# Designing a Minibinder against a Bacterial GRAM Domain-Containing Protein

## The target and its site

The target is a GRAM domain-containing protein from the bacterium Janibacter; the sequence used here may be only one domain of it.

Target sequence: MKSPKHLLLPGEVVQDTWFANHTQHAQRAVGGRLFLTSHRLLFEPNSIDAALAGQPWAAPLGSIDRAVVTGIDLSQFFGGGLRRRLVVSFKDGSNALFVVNGAARKAAAITAAAGR

The site combines strands and loops. Its strands contribute Thr17, Phe19, Asn21, Ala29, Val30, Gly31, Arg33, Val99 and Val100, and its loops contribute Met1, Lys2, Asn46, Ser47, Ile48, Asp49, Arg83 and Asn101. A binder therefore meets greasy patches around Phe19, Ile48 and the two valines, positive charge at Lys2, Arg33 and Arg83, and polar asparagines between them.

The binder is a 65-residue minibinder built from helices.

Starting binder sequence: SLFYYYLGQGMTKPEAAIEVYKKFVKEAADPDESKQEILDDFFLYAENKRFFLTEEEKQEVIRRV

Predicted complex (target, then binder):
């Protein structure tokens, strides 16, 4: 399993990891890896493109309300975009957006981790 | 994006994709992932960079990597 480049917190264990595109600003797509750990959801950008575009990102699991596959309601439930758009909603009402393959399974894993 | 850099060097779309794929495997992939998983994620990466491959072009990449 690929390990993050950033130092883990004391006792923190990586539980799963996925390639993701992270929407960081309008019109910026940043490829990198999500890490689901015992403590956090952590994103590290890769350096394939010019290094200026991507920023690391992290959220404590306790700040997460839930993760869902976007397409929202019903309008795009079986569309390809629906299956790949992952929205992480936070208790403060903010959101983070990722695009991943197999988004439903990954949303379920994040939601389960946040509920513990 | 790196895709369009390679196109500007005179590569075809499948050739450019193969060169970026090599870096993607090195920089972004988890070695525990299957080749099929890595390819699926690579195509998702390419799509998000607005580098669009036809199914025939994708199959050429799959065959050659």
């Amino acid at each position: 399993m690929k390990s993050p480049k950033h130092l883990l917190l004391p006792g923190e264990v990586v539980q799963d990891t996925w390639f993701a595109n992270h929407t960081q600003h309008a019109q910026r797509a940043v490829g990198g890896r999500l890490f689901l750990t015992s403590h956090r959801l952590l994103f590290e950008p890769n350096s394939i493109d010019a290094a200026l575009a991507g920023q690391p990102w992290a959220a404590p699991l306790g700040s997460i309300d839930r993760a869902v596959v976007t397409g929202i309601d019903l309008s795009q439930f079986f569309g390809g975009g629906l299956r790949r758009r992952l929205v992480v909603s936070f208790k403060d009402g903010s959101n983070a957006l990722f695009v991943v393959n197999g988004a439903a399974r990954k949303a379920a894993a994040i939601t389960a981790a946040a509920g513990r | 994006s790196l895709f369009y850099y390679y196109l500007g060097q005179g590569m075809t779309k499948p050739e450019a994709a193969i060169e970026v794929y090599k870096k993607f495997v090195k920089e972004a992939a988890d070695p525990d992932e299957s080749k099929q998983e890595i390819l699926d994620d690579f195509f998702l990466y390419a799509e998000n960079k607005r580098f669009f491959l036809t199914e025939e072009e994708k199959q050429e990449v799959i065959r050659r990597v």

Nothing described here has been made or tested in a laboratory: the structures are computed models, and every effect on binding is a prediction.

In the starting model, helix 2 and helix 3 of the binder do most of the work. Binder Phe24 and Ala28 lie against target Phe19, while binder Leu44 covers Val99 and Val100. The loop between these helices brings acidic residues to target Met1, Lys2 and Arg33. Each trial below changes one binder residue of the parent, which is the best design so far.

## Trial 1: L2P

The first substitution replaces Leu2, in helix 1 of the binder, with proline. The variant is expected to bind about as well as the parent, which stays unchanged.

In the parent, Leu2 only grazes target Ile48. Pro2 rests against it more firmly, and binder Lys23 also comes into contact with the same isoleucine. Binder Glu27 gains a hydrogen bond from its backbone to Lys2, and binder Asn48 reaches Val99. These additions bring no predicted benefit, and the contacts do not say why. One nonpolar side chain replaces another at the margin of the site, so a small effect is at least plausible.

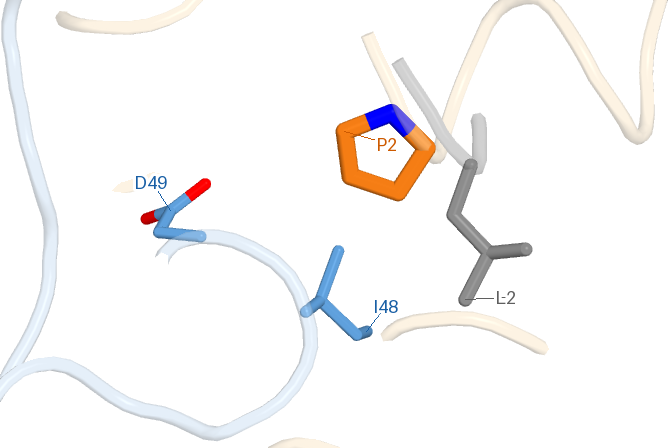
Close-up of L2P, with the old side chain in gray, the new one in orange, and target residues Ile48 and Asp49 in blue. The close-ups each come from a single predicted structure, whose polar contacts are dashed; the discussion ignores those that don't recur across predictions.

## Trial 2: D32L

Here Asp32, in the loop between helices 2 and 3 of the binder, becomes leucine. Predicted binding hardly moves, and the parent is kept.

The side chain of Asp32 hydrogen-bonds to the backbone of target Met1. Leucine cannot do that, but it lies against Met1 instead. A likely reading is that nonpolar contact with methionine makes up for the lost hydrogen bond.

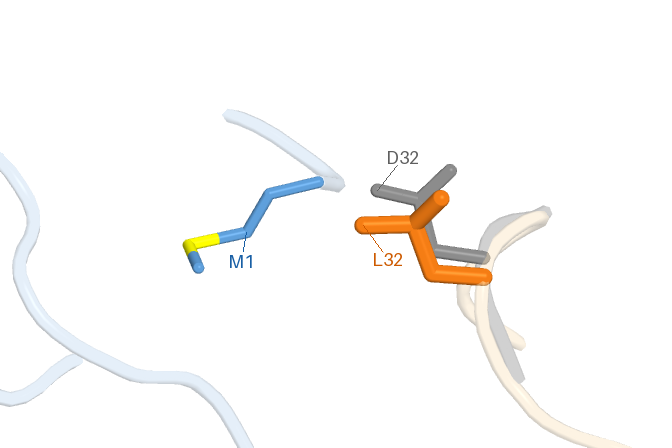
Close-up of D32L, with target residue Met1.

## Trial 3: L44N

This trial replaces Leu44, in helix 3 of the binder, with asparagine. The variant is expected to be a far weaker binder, so the parent stays.

Leu44 packs against target Arg84, Val99 and Val100, and its backbone hydrogen-bonds to Asn21. Asn44 makes only faint contact with Asn21, Val99, Val100 and Asn101. Other parts of the interface shift as well: binder Glu47 loses its salt bridge with Arg84, while Leu2 and Lys23 gain contact with Ile48 and Asn48 gains a hydrogen bond to Arg83. The probable cause is polarity, since a short amide is a poor partner for two valines.

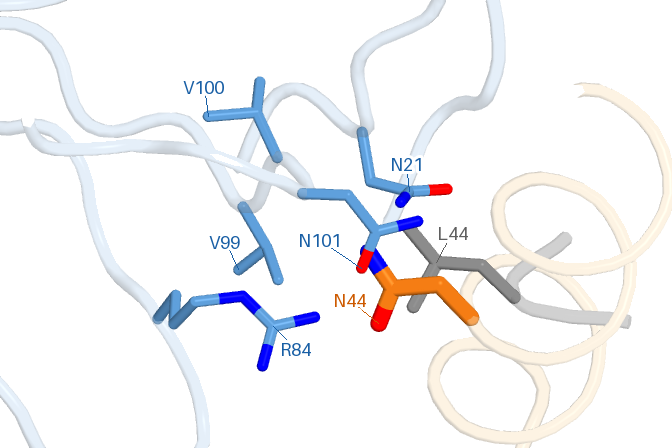
Close-up of L44N, with target residues Asn21, Arg84, Val99, Val100 and Asn101.

## Trial 4: L44Q

The same binder residue, Leu44, now becomes glutamine. This too is expected to be a weaker binder than the parent, though the predicted loss is smaller than with asparagine. The parent is retained.

Gln44 is longer than asparagine and keeps its packing on target Val99 and Val100. It also hydrogen-bonds to Asn101, both to the side chain and to the backbone. Against that, the backbone hydrogen bond to Asn21 is gone, as is the salt bridge between binder Glu47 and Arg84. The comparison suggests that reach recovers part of what is lost, but that a polar group still suits this greasy spot less well than leucine.

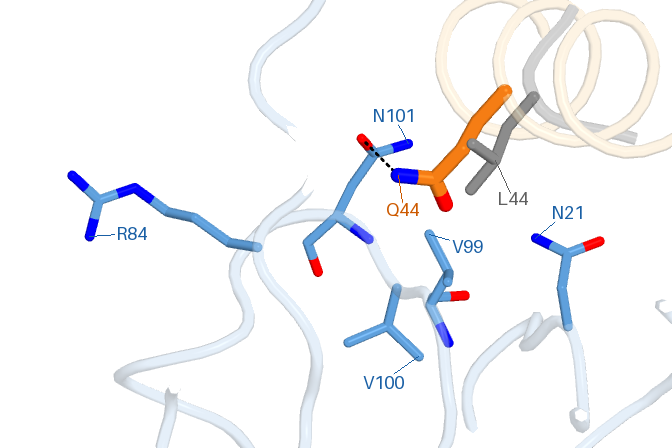
Close-up of L44Q, with target residues Asn21, Arg84, Val99, Val100 and Asn101.

## Trial 5: K49R

Lys49, in helix 3 of the binder, is exchanged for arginine. No real change in binding is expected, and the parent carries on.

In the parent, Lys49 forms a salt bridge with target Asp49 and hydrogen-bonds to the backbone of Ala29. Arg49 keeps the positive charge yet has only passing contact with Asp49 and Leu52. Meanwhile binder Asn48 picks up a hydrogen bond to Asn21. Losing both of lysine's polar contacts without a predicted penalty hints that they contribute little, although the new Asn48 bond may hide a cost.

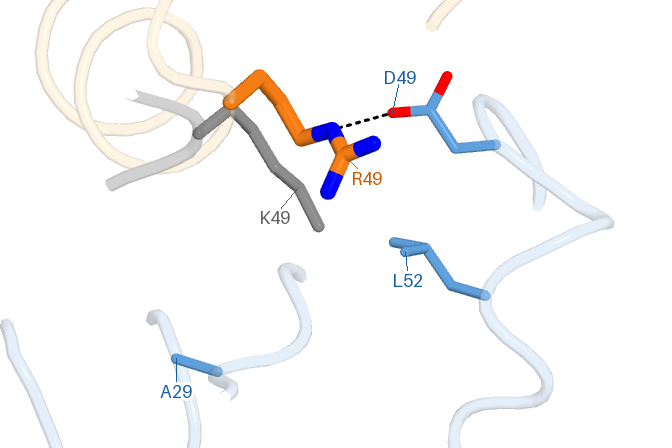
Close-up of K49R, with target residues Ala29, Asp49 and Leu52.

## Trial 6: A28V

In helix 2 of the binder, Ala28 is changed to valine. The result is expected to be a stronger binder, and A28V is carried forward into the new parent.

Ala28 already touches target Phe19 and Asn46, and its backbone hydrogen-bonds to Arg33. Val28 keeps all of this and adds contact with Ile48. Binder Leu44 now also packs on Phe19, while binder Tyr45 loses its contact with Gly31. The gain probably comes from size: valine offers more nonpolar surface to Phe19 and Ile48 than alanine does.

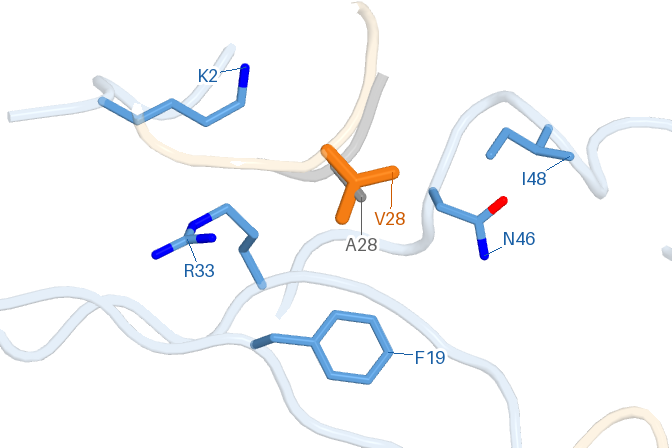
Close-up of A28V, with target residues Lys2, Phe19, Arg33, Asn46 and Ile48.

## Trial 7: L44Y

Attention returns to Leu44 of the binder, which becomes tyrosine. A far weaker binder is expected, and the parent stays in place.

With Val28 present, Leu44 packs on target Phe19, Val99 and Val100, and its backbone still bonds to Asn21. Tyr44 instead touches Asn21, Arg83 and Val99, giving up Phe19, Val100 and the backbone bond. Its neighbors rearrange too: binder Asp40 and Asp41 exchange their hydrogen bonds with Asn101 for contacts with Arg83, and binder Asn48 no longer packs on Asn21. Tyrosine is probably too bulky to take leucine's place here.

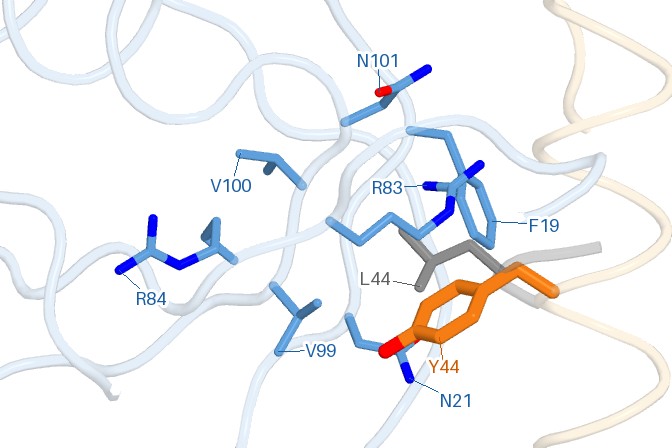
Close-up of L44Y, with target residues Phe19, Asn21, Arg83, Arg84, Val99, Val100 and Asn101.

## Trial 8: K49L

Lys49 of the binder is now replaced by leucine. This variant is expected to be a stronger binder than its parent, so K49L joins A28V in the design that goes forward.

Lys49 packs on target Asp49 and forms a salt bridge with it. Leu49 has no charge to offer and barely meets Asp49. On contacts alone the substitution looks like a loss, so the contacts do not explain the predicted gain. Together with K49R, it does suggest that the salt bridge is not essential.

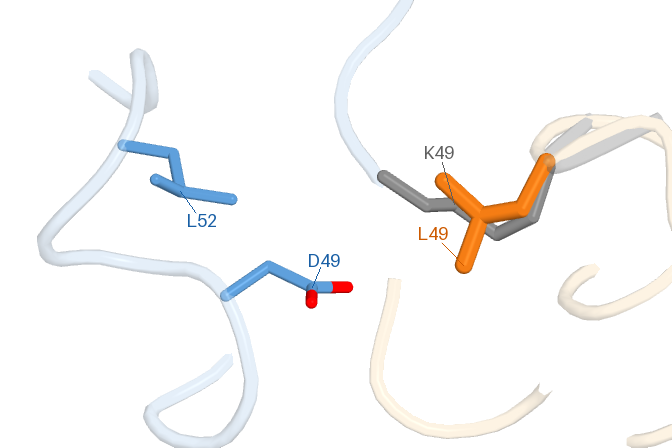
Close-up of K49L, with target residues Asp49 and Leu52.

## Trial 9: N48V

Asn48, the neighboring residue in helix 3 of the binder, becomes valine. Binding is predicted to fall sharply, and the parent is unchanged.

In the parent, Asn48 packs on target Asn21 and Ala29, and its side chain hydrogen-bonds to the backbone of Ala29. Val48 holds no steady contact with the target at all. Binder Val28 also loses Ile48, binder Tyr45 loses its hydrogen bond to Asp49, and binder Arg50 ends up near Arg83, which carries the same charge. Valine's inability to form a side-chain hydrogen bond is a likely part of the problem.

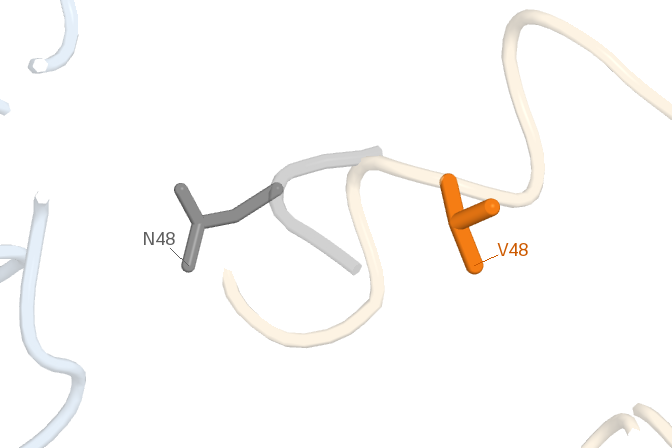
Close-up of N48V, with the old binder laid onto the new pose; no target residue is close enough to be drawn.

## Trial 10: N48Y

The same asparagine of the binder is replaced by tyrosine. Again the variant is expected to be a far weaker binder, and the parent is kept.

The contact changes match those of valine: residue 48 loses its hold on target Asn21 and Ala29, the Val28 contact with Ile48 and the Tyr45 bond to Asp49 disappear, and binder Arg50 approaches Arg83. Unlike valine, tyrosine can hydrogen-bond, so that ability alone is not enough. Its much larger side chain probably does not fit where asparagine sat.

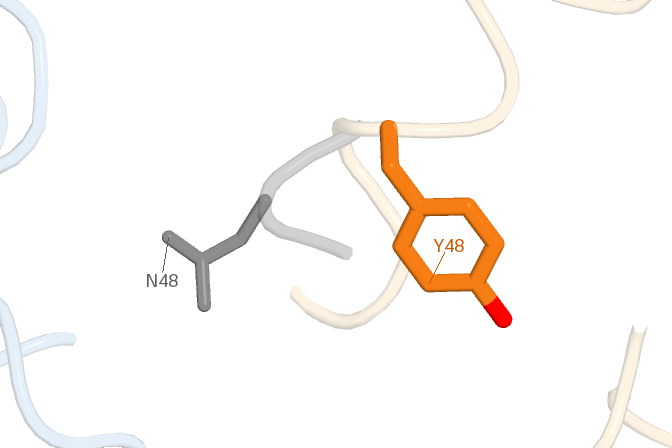
Close-up of N48Y, with the old binder laid onto the new pose; no target residue is close enough to be drawn.

## Trial 11: D32R

Asp32, in the binder's loop, is changed to arginine. The variant is expected to bind much as the parent does, and the parent remains.

Asp32 hydrogen-bonds to the backbone of target Met1, whereas Arg32 packs on Met1. Binder Asp30 also gains contact with Thr17. Even reversing the charge makes no predicted difference, which fits the earlier result with leucine. Contact with Met1 seems to suffice here, whatever the side chain's charge.

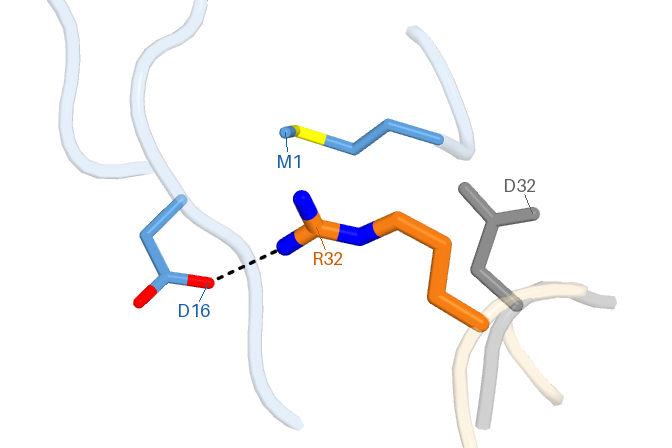
Close-up of D32R, with target residues Met1 and Asp16.

## Trial 12: L49F

Leu49, introduced into the binder by K49L, becomes phenylalanine. This is expected to be a weaker binder, so leucine stays in the parent.

Leu49 barely meets target Asp49, while Phe49 packs against it. More contact thus comes with a poorer prediction. A reasonable inference is that a large aromatic ring gains little from lying beside a charged aspartate.

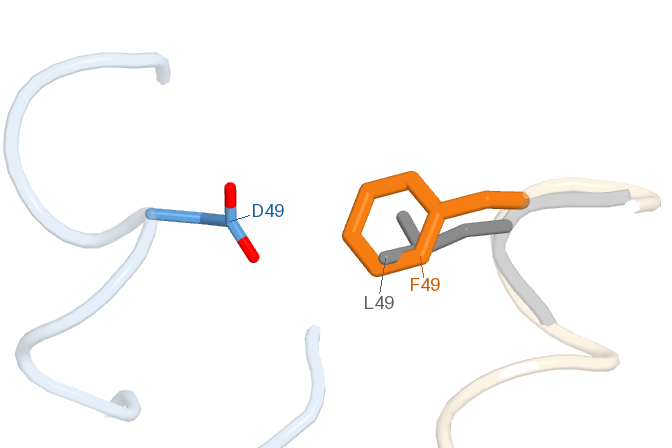
Close-up of L49F, with target residue Asp49.

## Trial 13: D30E

Asp30, at the start of the binder's loop after helix 2, is lengthened to glutamate. Despite the modest change, the variant is expected to be a far weaker binder, and the parent stands.

Asp30 packs on target Met1 and Lys2, and its side chain hydrogen-bonds to the backbone of Lys2. Glu30 keeps these contacts, reaches Thr17 and adds a salt bridge with Arg33. Elsewhere, binder Asp32 loses its bond to Met1 and binder Leu44 loses Phe19, while Tyr45 gains Gly31. The listed contacts do not account for so large a drop. The charge is the same, so the extra length is the likeliest culprit.

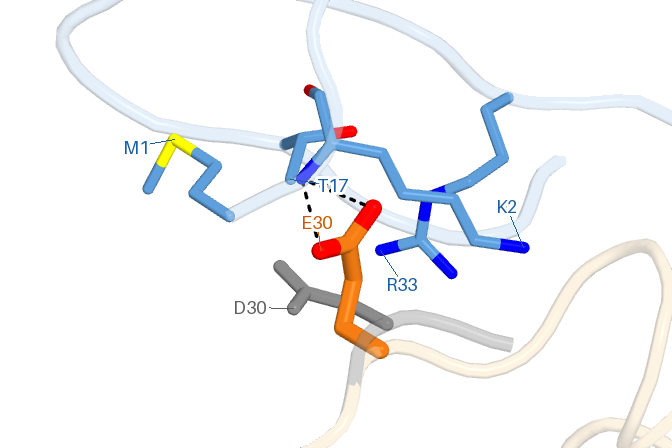
Close-up of D30E, with target residues Met1, Lys2, Thr17 and Arg33.

## Trial 14: E47Y

Glu47, in helix 3 of the binder, becomes tyrosine. Predicted binding is much weaker, and the parent is retained.

In the current parent, Glu47 forms a salt bridge with target Arg83. Tyr47 packs on Gly79 and Arg83 and hydrogen-bonds to the backbone of Gly80, but it cannot replace the negative charge. Losing that charge beside an arginine is the simplest explanation.

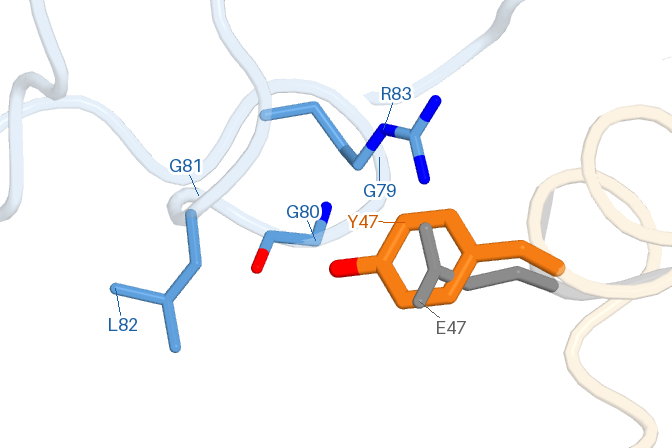
Close-up of E47Y, with target residues Gly79, Gly80, Gly81, Leu82 and Arg83.

## Trial 15: E47F

The same glutamate of the binder is replaced by phenylalanine. This variant is also expected to be a far weaker binder, leaving the parent as it was.

Phe47 packs on target Leu82, and the salt bridge with Arg83 is lost. Binder Arg50 finds new contacts with Gln27 and Phe78, but the backbone of binder Leu44 lets go of Asn21. As with tyrosine, an aromatic side chain finds something to touch yet brings no charge to pair with Arg83.

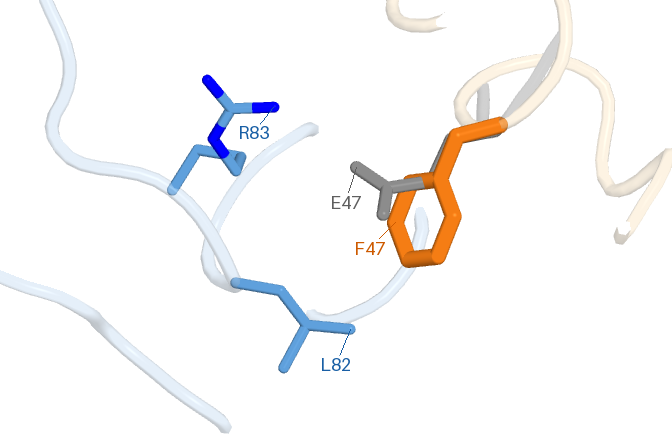
Close-up of E47F, with target residues Leu82 and Arg83.

## Trial 16: E27R

Glu27, in helix 2 of the binder, is changed to arginine. The variant is predicted to bind far more weakly, and the parent continues.

Glu27 hydrogen-bonds to target Ser47 through its side chain and to Lys2 through its backbone. Arg27 keeps only the backbone bond. Binder Tyr45 gains contact with Ile48, but the backbone bond from binder Leu44 to Asn21 is lost. Placing a positive charge close to Lys2 probably adds repulsion.

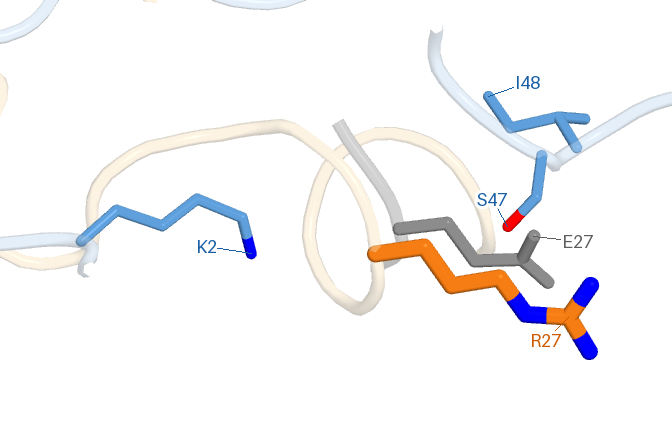
Close-up of E27R, with target residues Lys2, Ser47 and Ile48.

## Trial 17: L44D

Leu44 of the binder is replaced by aspartate. A far weaker binder is expected, and leucine remains in the parent.

Leu44 packs on target Phe19, Arg83, Val99 and Val100, with its backbone bonded to Asn21. For Asp44 the modelling does not settle on a reliable placement of the binder, so there are no new contacts to interpret. A charged side chain facing Phe19 and two valines is a plausible reason.

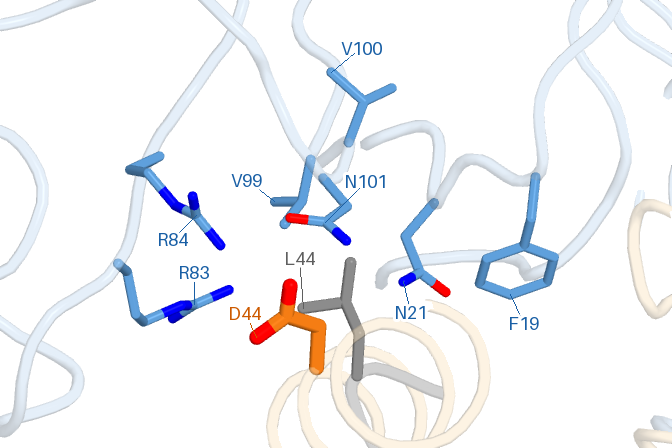
Close-up of L44D, with target residues Phe19, Asn21, Arg83, Arg84, Val99, Val100 and Asn101.

## Trial 18: F24D

Phe24, in helix 2 of the binder, becomes aspartate. This variant, too, is expected to be a far weaker binder, and the parent is unchanged.

Phe24 packs on target Phe19 and Ile48. With Asp24, the model again gives no dependable binding arrangement, so the new contacts cannot be read. Exchanging a large aromatic group for a small charged one probably removes nonpolar contact that this patch needs.

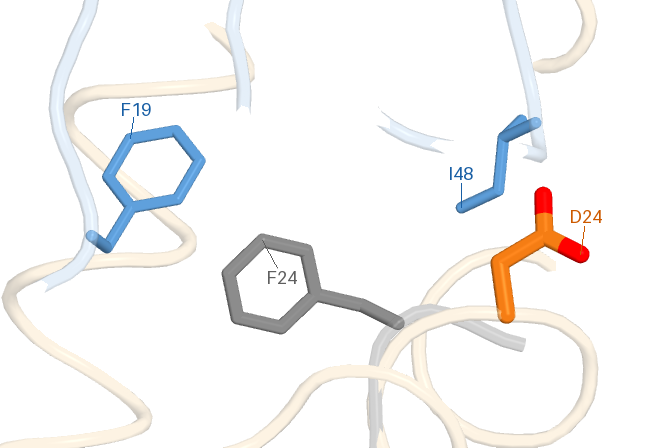
Close-up of F24D, with the variant laid onto the earlier design's pose and target residues Phe19 and Ile48 drawn.

## The final design

The best design overall is the starting binder with two substitutions, A28V and K49L. It is expected to be a far stronger binder than the start, and its modelled interface is a confident one.

Final binder sequence: SLFYYYLGQGMTKPEAAIEVYKKFVKEVADPDESKQEILDDFFLYAENLRFFLTEEEKQEVIRRV

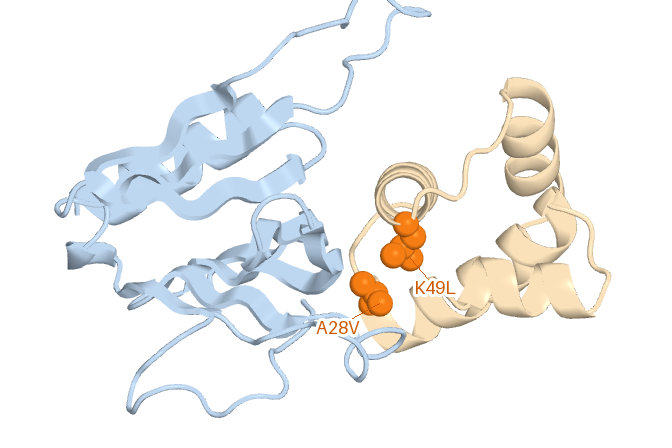
The whole final complex, with the target in pale blue, the binder in pale orange, and the side chains that differ from the start as orange spheres.

## What this target wants from a binder

The predictions favor a nonpolar core facing target Phe19, Ile48, Val99 and Val100. Binder position 44 carries much of it and favors leucine: asparagine, glutamine, tyrosine and aspartate all do worse there, with glutamine losing least. Position 24 favors phenylalanine over aspartate, the only alternative tried. Position 28 favors valine over alanine, which suggests that modest added bulk is welcome near Ile48.

Around that core, polar residues need the right shape as well as the right chemistry. Asparagine at position 48 suits target Asn21 and Ala29, and neither valine nor tyrosine replaces it. Glutamate at position 47 fits beside Arg83, where aromatic residues do poorly. Glutamate at position 27 is favored over arginine near Lys2 and Ser47. Aspartate at position 30 is favored over glutamate, even though glutamate adds a salt bridge.

Other positions are more forgiving. Position 32 accepts aspartate, leucine or arginine against Met1, and position 2 accepts leucine or proline. At position 49, leucine is favored over lysine and phenylalanine, for reasons the contacts leave open, and arginine is no improvement on lysine.

The things to avoid are polar or charged groups against the greasy patch, oversized side chains at positions 44 and 48, and positive charge near Lys2. A final caution is that counting contacts can mislead: several substitutions here gain contacts and are still expected to weaken binding.